The target is an Omp28 family outer membrane lipoprotein from Prevotella.

Target sequence: MIKRFVYILIGVAMTLASCSEIDENDRLTTIDKVEVRKKVLIEDFTGQKCINCPKAVETIESMQKEYGKENIIAVGIHAGPLAYKGSSSKIGLFTETGQKYYEHWGIEAPPIGLINRQGGKLNITDWPKAVREAISQTAPINIEISNTYDEATKSVKIDIKTVGITDATTGKLQVWVIENNITAMQLMPDGTNNPNYVHNHVFRATVNGLWGDDFAINKDETKTNQYTLTLDEKWVADNVSIVAFVYNDNGVQQVECKPIK

Starting binder: GMSEREKLLRILEELKDYSIDYEDYKEDFEQMDVEELAQLLEAYLIQIIQSAKEENDDYEDIEAYIREKLERARRIAR

Folding the sequences together gives this model.
Amino acid sequence: MIKRFVYILIGVAMTLASCSEIDENDRLTTIDKVEVRKKVLIEDFTGQKCINCPKAVETIESMQKEYGKENIIAVGIHAGPLAYKGSSSKIGLFTETGQKYYEHWGIEAPPIGLINRQGGKLNITDWPKAVREAISQTAPINIEISNTYDEATKSVKIDIKTVGITDATTGKLQVWVIENNITAMQLMPDGTNNPNYVHNHVFRATVNGLWGDDFAINKDETKTNQYTLTLDEKWVADNVSIVAFVYNDNGVQQVECKPIK
Amino acid sequence: GMSEREKLLRILEELKDYSIDYEDYKEDFEQMDVEELAQLLEAYLIQIIQSAKEENDDYEDIEAYIREKLERARRIAR
């Protein structure tokens, strides 16, 4: 009884937000400015052989609890010497694409990461301050992801809807595939190997190339970019999400994440 | 004597008691070349030092022992 009531309340809260707009016709000029919170992309360079990397995950989870999981979007990029390539009988989460990012950013000694690609690579002790500063900003754009998954073909139609909120924004639109809930080995800080560790936010692939597509949008403009992805047969569709972000020389301008189903 | 590759593999074996599950990954290490092993050892030795500093135990003895191995690995990798 209580669990059903909690689920209904969540749905009703979304409906109530819609209903609060009934009397807006006479106030459009006073509330026509829209402010969109800038979400935070954490690129967590990590590896299954990295004994300190579980601490990075704990730090991310703490910030997600503090700021809301929808606002802190983490991507675990397995690369470098501490990443594991796997074998026919052992799951490795290393990717060649992740390695190219690792090399580009000059990553050494994981865990180390990027917070909205601002301020360069940071040790995990610096992440809370960087996230606090990043989450206090408003974004120049809004991003909405709509996925249509076809189980028969294992394919996803990905629609990225971007809305210009402030001044014109230029840069690159990047689209990534991540997977959650992957059970695989992880070396732990206590010196043990955990073969049943659950990896989340694991970078799998890019949808639109290493650095994404050229992108530009004006204030109040709406753009849609469409992509198609065929899932790798090893990925579990229920655990696959799409991450989309726009970045430029000033870092990540906005980021969004949405499950494919 | 021992090749550079064999010297690096020896250092990895010496780390089996320090948060490296050597027996689970021995076959993978033995397939690596000198450059791969040097990069792996650098990464392992640094992370052990970092972990030891955070424990507030006898980390100075652990750090000294591990830094000796790091210096050996770096000399071999030159």

Every structure and outcome here is computed by prediction, and none is measured at the bench.

The first candidate makes the change S19G in a binder loop and is predicted to strengthen binding. Serine lies against target G191 and hydrogen bonds to its backbone, whereas glycine only grazes target D190 and G191. The gains appear nearby: binder D21 forms a backbone-to-backbone hydrogen bond with G191, and binder D24 adds a salt bridge to target K90 and packing against M185, although binder A43 leaves target P81. Glycine's flexibility may let the loop seat its neighbours better. This candidate becomes the template, the best design so far and the basis for further changes.

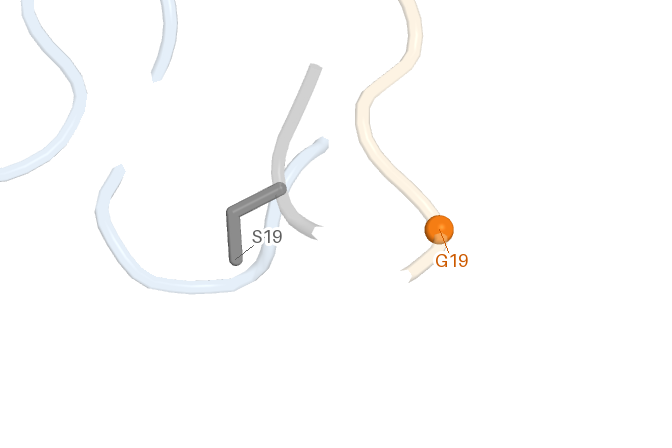
S19G, with the old binder laid onto the new pose, the old side chain gray and the new residue orange; target residues, blue in close-ups, are too distant to appear here. Only one of the repeated predictions is pictured each time, with dashes for its possible hydrogen bonds; some don't hold up in repeat predictions, and the text doesn't count them.

Combining D24G in helix 2 with S51H in helix 3 is predicted to weaken binding greatly. Binder D24 holds target K90 through a salt bridge and a backbone hydrogen bond, rests on M185 and hydrogen bonds to N193, while glycine keeps no lasting contact. Binder S51 hydrogen bonds to target N52, which histidine only brushes. Losing the aspartate looks the greater cost, but this pair cannot separate the two effects. Neither change is kept.

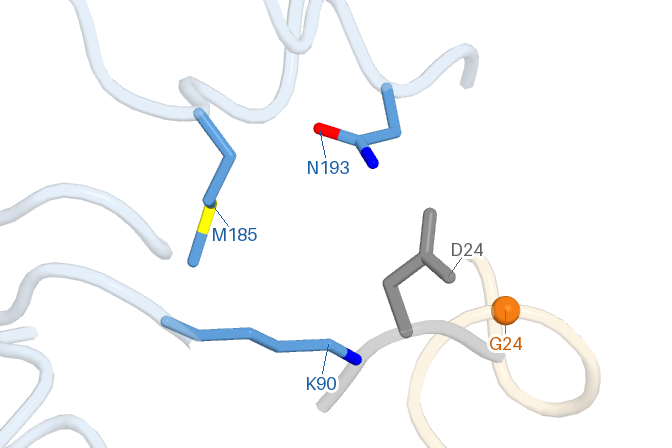
D24G beside target K90, M185 and N193.

With the loop changes I20L and M32L, predicted binding is much weaker than the template's. Binder residue 20 only skims target L187 and G191 as either isomer, and residue 32 gives up a faint contact with target K49. The clearer losses lie elsewhere: binder D24 loses its salt bridge to target K90 and its packing on M185, and binder Y25 its hydrogen bond to the backbone of target Q48. Conservative substitutions may thus unsettle side chains that they do not replace. The template stands.

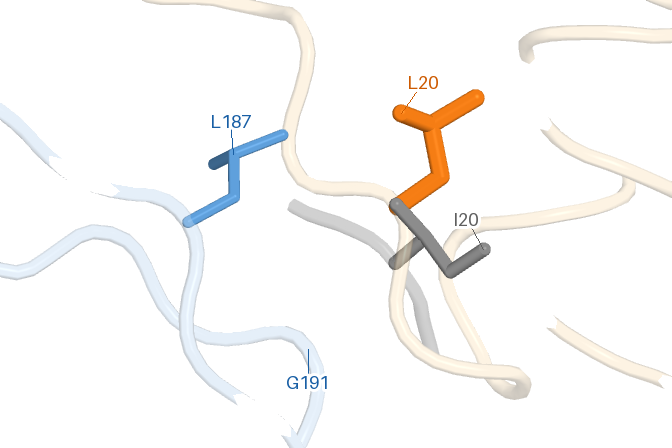
I20L with target L187 and G191.

The next candidate carries D21N, E36K and I46V, and is predicted to weaken binding sharply. In the template, binder D21 pairs its backbone with that of target G191, while E36 and I46 in helix 3 lie at the fringes of target K85 and A109, respectively. The candidate cannot be placed reliably on the target and is dropped. Removing two negative charges and adding a positive one may suit this lysine-rich surface poorly, though no single change can be blamed.

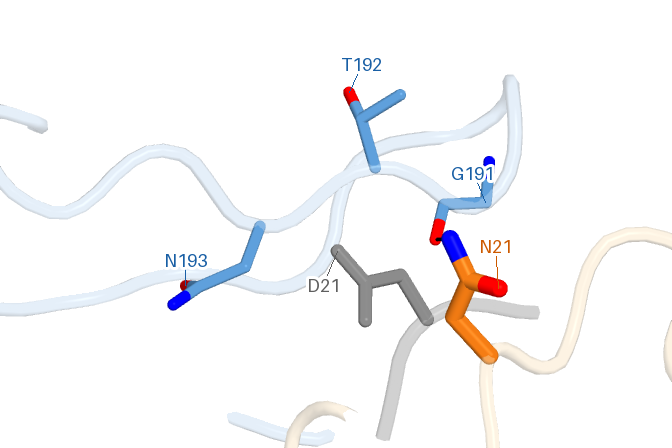
D21N near target G191, T192 and N193.

I20Q together with D24K also brings a large predicted loss of binding, and is discarded. No dependable bound arrangement emerges. Glutamine puts a polar group where binder I20 lightly meets target L187 and G191. Lysine reverses the charge of binder D24, the salt-bridge partner of target K90, so repulsion between the two lysines is a plausible contributor.

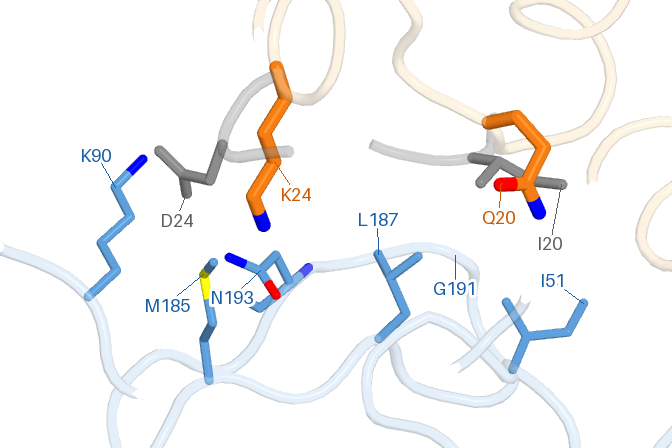
D24K and I20Q laid onto the template's pose, with target I51, K90, M185, L187, G191 and N193.

Made alone, D24G is predicted to weaken binding severely. Without the aspartate that engages target K90, M185 and N193, the binder has no well-defined position. This isolates the change: in this template, losing D24 is enough to undo the modelled interface. Both the missing contacts and glycine's low preference for helices may contribute, and the aspartate stays.

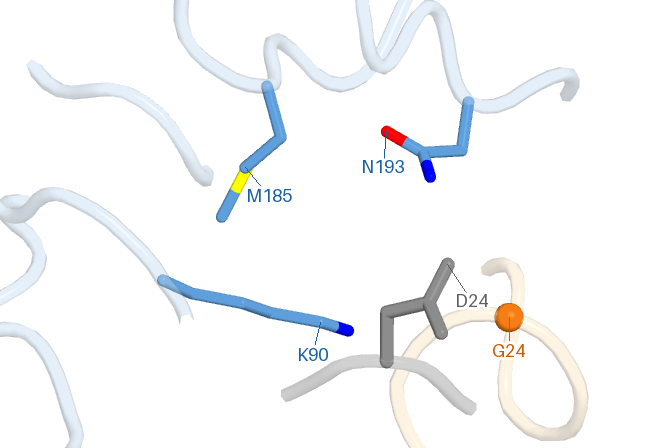
The single change D24G, with target K90, M185 and N193.

A candidate with Y25F, D28E and S51H is predicted to strengthen binding. Lacking the hydroxyl, binder F25 gives up tyrosine's hydrogen bond to the target Q48 backbone and its contacts with N193, but the ring still nestles among Q48, K49, Y84, M185 and L187. This suggests that the ring is what the site needs. Binder E28 keeps the salt bridge to target K49 and the packing on Y84 and, being one methylene longer than aspartate, also hydrogen bonds to the K85 backbone. Binder H51 retains serine's hydrogen bond to target N52, adds others to K55 and the P189 backbone, and leans on P189. The credit cannot be divided, and all three changes enter the template.

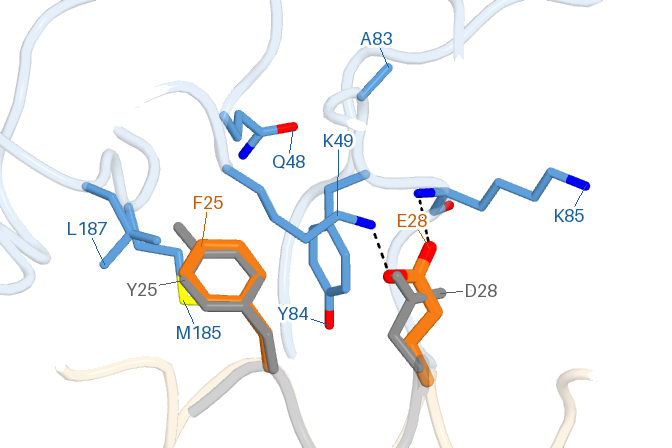
Y25F and D28E among target Q48, K49, A83, Y84, K85, M185 and L187.

Against this new template, D21E, F25M and Q47M are predicted to weaken binding greatly. Binder E21 touches target G191 without the former backbone hydrogen bond. Binder M25 still meets target K49, M185 and L187 but misses Q48 and Y84, perhaps because a slender chain cannot cover the area of a ring. Binder M47 lies against target I51 and N52, losing glutamine's hydrogen bonds to them and its packing on C50. The binder also shifts, and its D24 parts from target K90 and M185. None of the changes is retained.

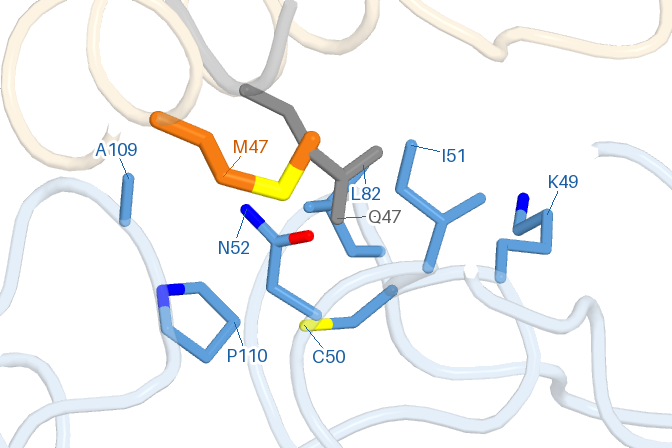
Q47M with target K49, C50, I51, N52, L82, A109 and P110.

Q50I leaves predicted binding about the same. This helix 3 position sits at the rim, where glutamine grazes target N52, A109 and P110 and isoleucine grazes N52 and A109. Binder Q47 gains hydrogen bonds to target N52 and the P110 backbone, showing that extra modelled bonds need not bring a net benefit. The template keeps Q50.

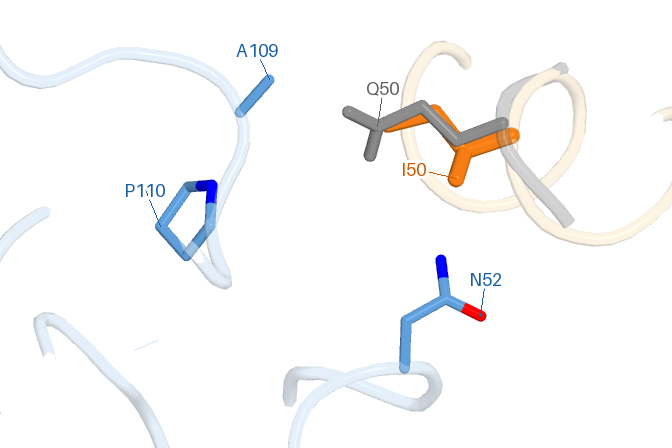
Q50I beside target N52, A109 and P110.

Three aromatic changes in helix 3, Q39F, H51Y and E54Y, are predicted to weaken binding. Binder Q39 rests on target P81, which phenylalanine scarcely reaches. Binder Y51 lies against target K55 and P189 but makes none of histidine's hydrogen bonds, and Y54 loses glutamate's salt bridge to K55 with nothing stable in its place. Binder E28 also loses its bond to the target K85 backbone, and binder L40 its contact with target K49. Bulk seems a poor substitute for these polar side chains, and the candidate is set aside.

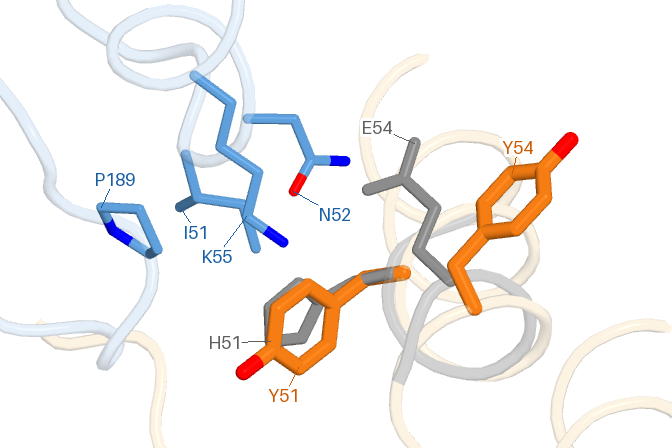
H51Y and E54Y with target I51, N52, K55 and P189.

The single change E28F is predicted to weaken binding drastically. Phenylalanine can reproduce neither the salt bridge from binder E28 to target K49 nor its hydrogen bond to the K85 backbone, and no credible complex is modelled. Although target Y84 offers an aromatic neighbour, the position appears to favor a carboxylate, which both aspartate and glutamate supply. E28 remains.

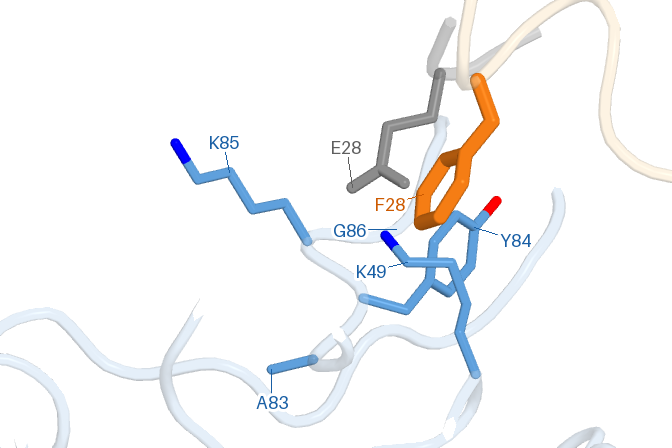
E28F laid onto the template's pose, with target K49, A83, Y84, K85 and G86.

Pairing F29N with E54S is predicted to strengthen binding. Binder F29 only brushes target K49 and binder E54 forms a salt bridge with target K55, while neither replacement makes a persistent contact. Binder Q47 gains a hydrogen bond to the target K49 backbone, but binder L40, Y44 and H51 lose contacts with target K49, L187 and K55, respectively. The contacts do not explain the improvement. Both changes pass into the template.

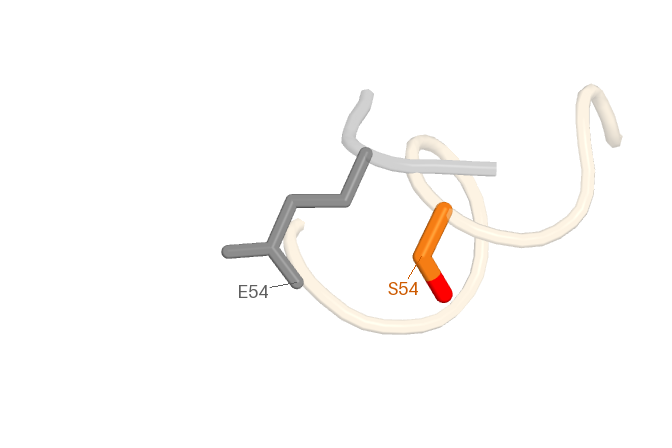
E54S, with the old binder laid onto the new pose and no target residue near enough to draw.

Adding I20L, D24G and Q50I to that template gives far weaker predicted binding. Each replaced residue now has a role: binder I20 fits against target I51 and G191, binder D24 engages target K90, M185 and N193, and binder Q50 hydrogen bonds to target N52. The candidate's placement is too uncertain to show which loss matters most, and it is not kept.

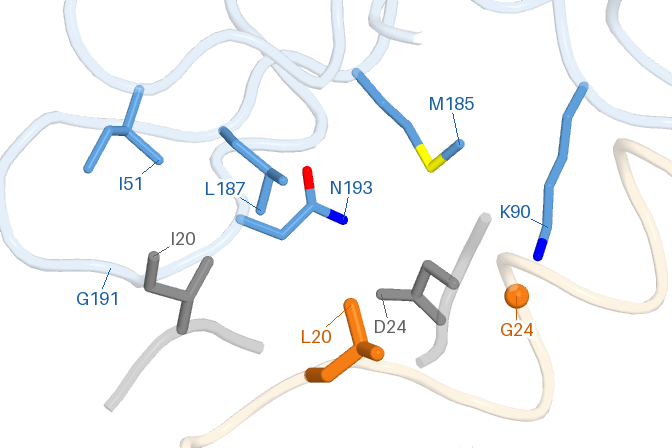
D24G and I20L laid onto the template's pose, with target I51, K90, M185, L187, G191 and N193.

A candidate with just D24G and Q50I is likewise predicted to weaken binding greatly. It too lacks a reliable position, so preserving binder I20 against target I51 and G191 is no rescue. The result agrees with the earlier cost of D24G alone, although Q50I may add to it. The template is unchanged.

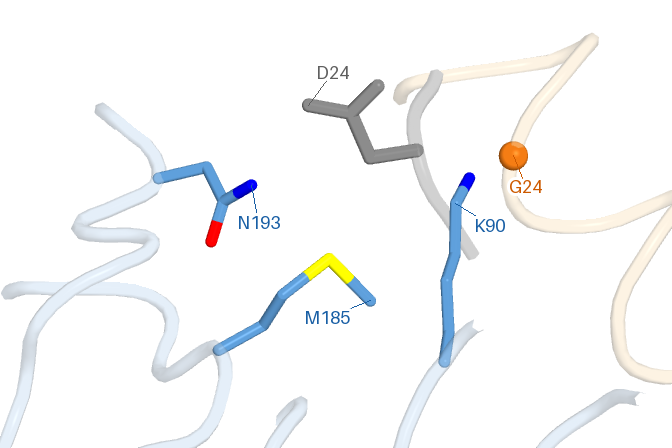
D24G laid onto the template's pose, beside target K90, M185 and N193.

Predicted binding falls steeply with D24E, Y44H and Q47L. Glutamate keeps the charge of binder D24 but alters its reach, and histidine shrinks the ring that binder Y44 sets against target K49 and L82. Leucine lacks the amide of binder Q47, a residue that hydrogen bonds to the target backbone at K49 and I51 while lying against C50, I51 and L82. With no trustworthy complex to inspect, any of these could be responsible, and all are dropped.

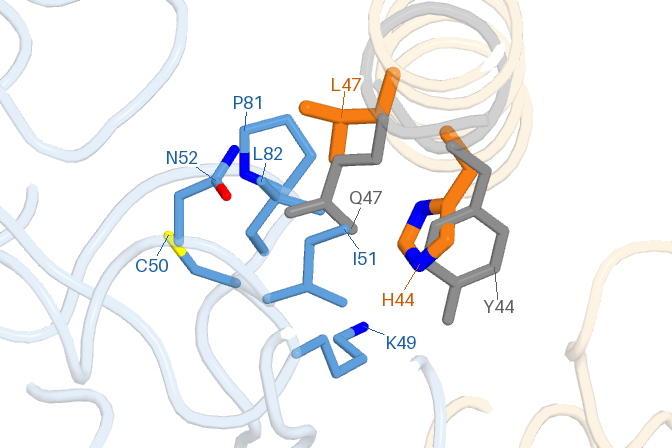
Q47L and Y44H laid onto the template's pose, with target K49, C50, I51, N52, P81 and L82.

I20L with Q50I is predicted to weaken binding by a wide margin. The binder finds no convincing position even with its D24 intact. Leucine branches differently from isoleucine and may fit less well against target I51 and G191. Q50I was neutral earlier, but it now removes a hydrogen-bond partner of target N52, so the loss cannot be assigned to I20L alone. Neither is adopted.

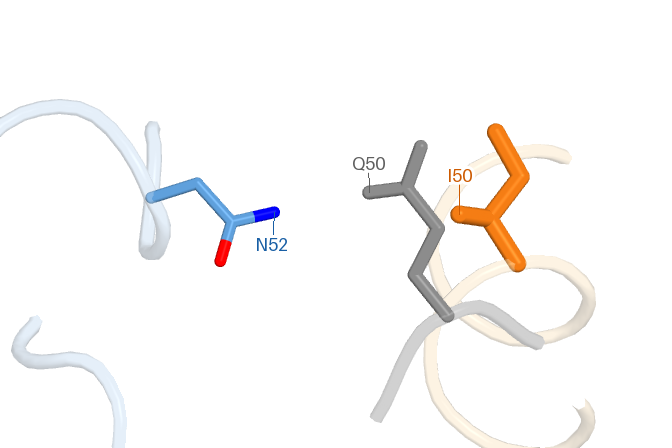
Q50I laid onto the template's pose, next to target N52.

When D24G is paired with Y44L, predicted binding is essentially unchanged. Binder G24 keeps the backbone hydrogen bond to target K90, which needs no side chain, but loses M185 and N193. Binder L44 stays on target L82 and leaves K49. Other binder residues move in, D21 against target N193, and Y22 and L40 against target K49. This repacking may offset a change that is costly in every other candidate carrying it. With no gain, the template is retained.

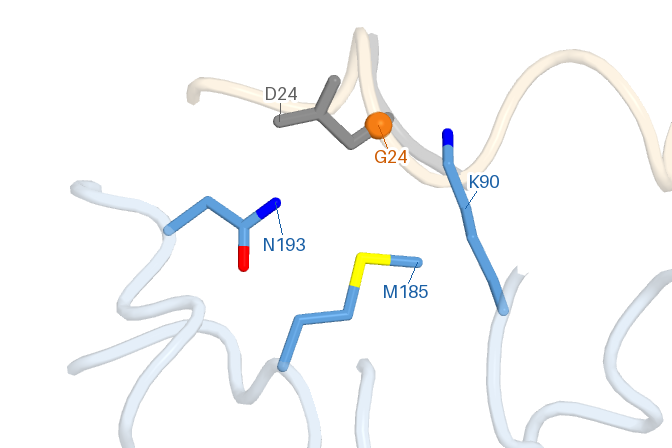
D24G shown with target K90, M185 and N193.

The best design overall carries S19G, Y25F, D28E, F29N, S51H and E54S. It is predicted to bind far more strongly than the starting binder, and its interface is modelled with confidence.

Final binder: GMSEREKLLRILEELKDYGIDYEDFKEENEQMDVEELAQLLEAYLIQIIQHAKSENDDYEDIEAYIREKLERARRIAR

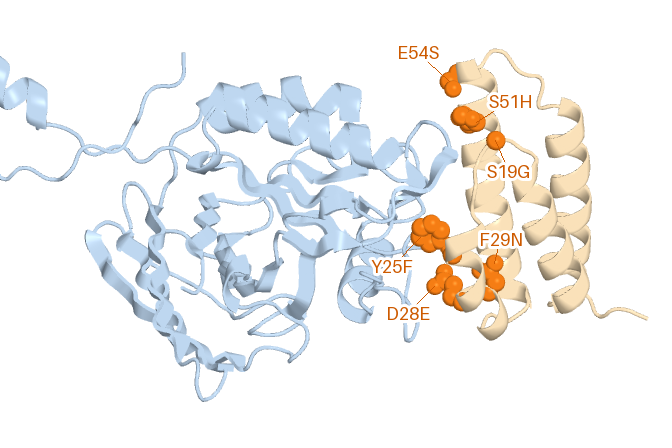
The whole final complex, with the target pale blue, the binder pale orange and the side chains that differ from the start as orange spheres.

The predictions favor a binder that meets this target with a loop and two helices. In the loop, they favor glycine at 19, isoleucine at 20 against target I51 and G191, the D21 backbone paired with G191, and Y22 on target L187. In helix 2, they favor an aromatic ring flanked by acids: D24 by target K90, M185 and N193, F25 among target Q48, K49, Y84, M185 and L187, and E28 bridging to target K49 and the K85 backbone. In helix 3, binder A43 and Y44 cover the patch around target P81 and L82, the Q47 amide suits the target backbone at K49 and I51, and Q50 meets target N52. A salt bridge from binder position 54 appears dispensable.

The clearest things to avoid are phenylalanine at binder position 28 and glycine at 24, the latter tolerated only alongside Y44L. Evidence from combined changes also argues, less firmly, against replacing I20 or Q47, giving up the ring at 25, adding lysines near the target's own, and exchanging the polar residues at 39, 51 and 54 for bulky aromatics.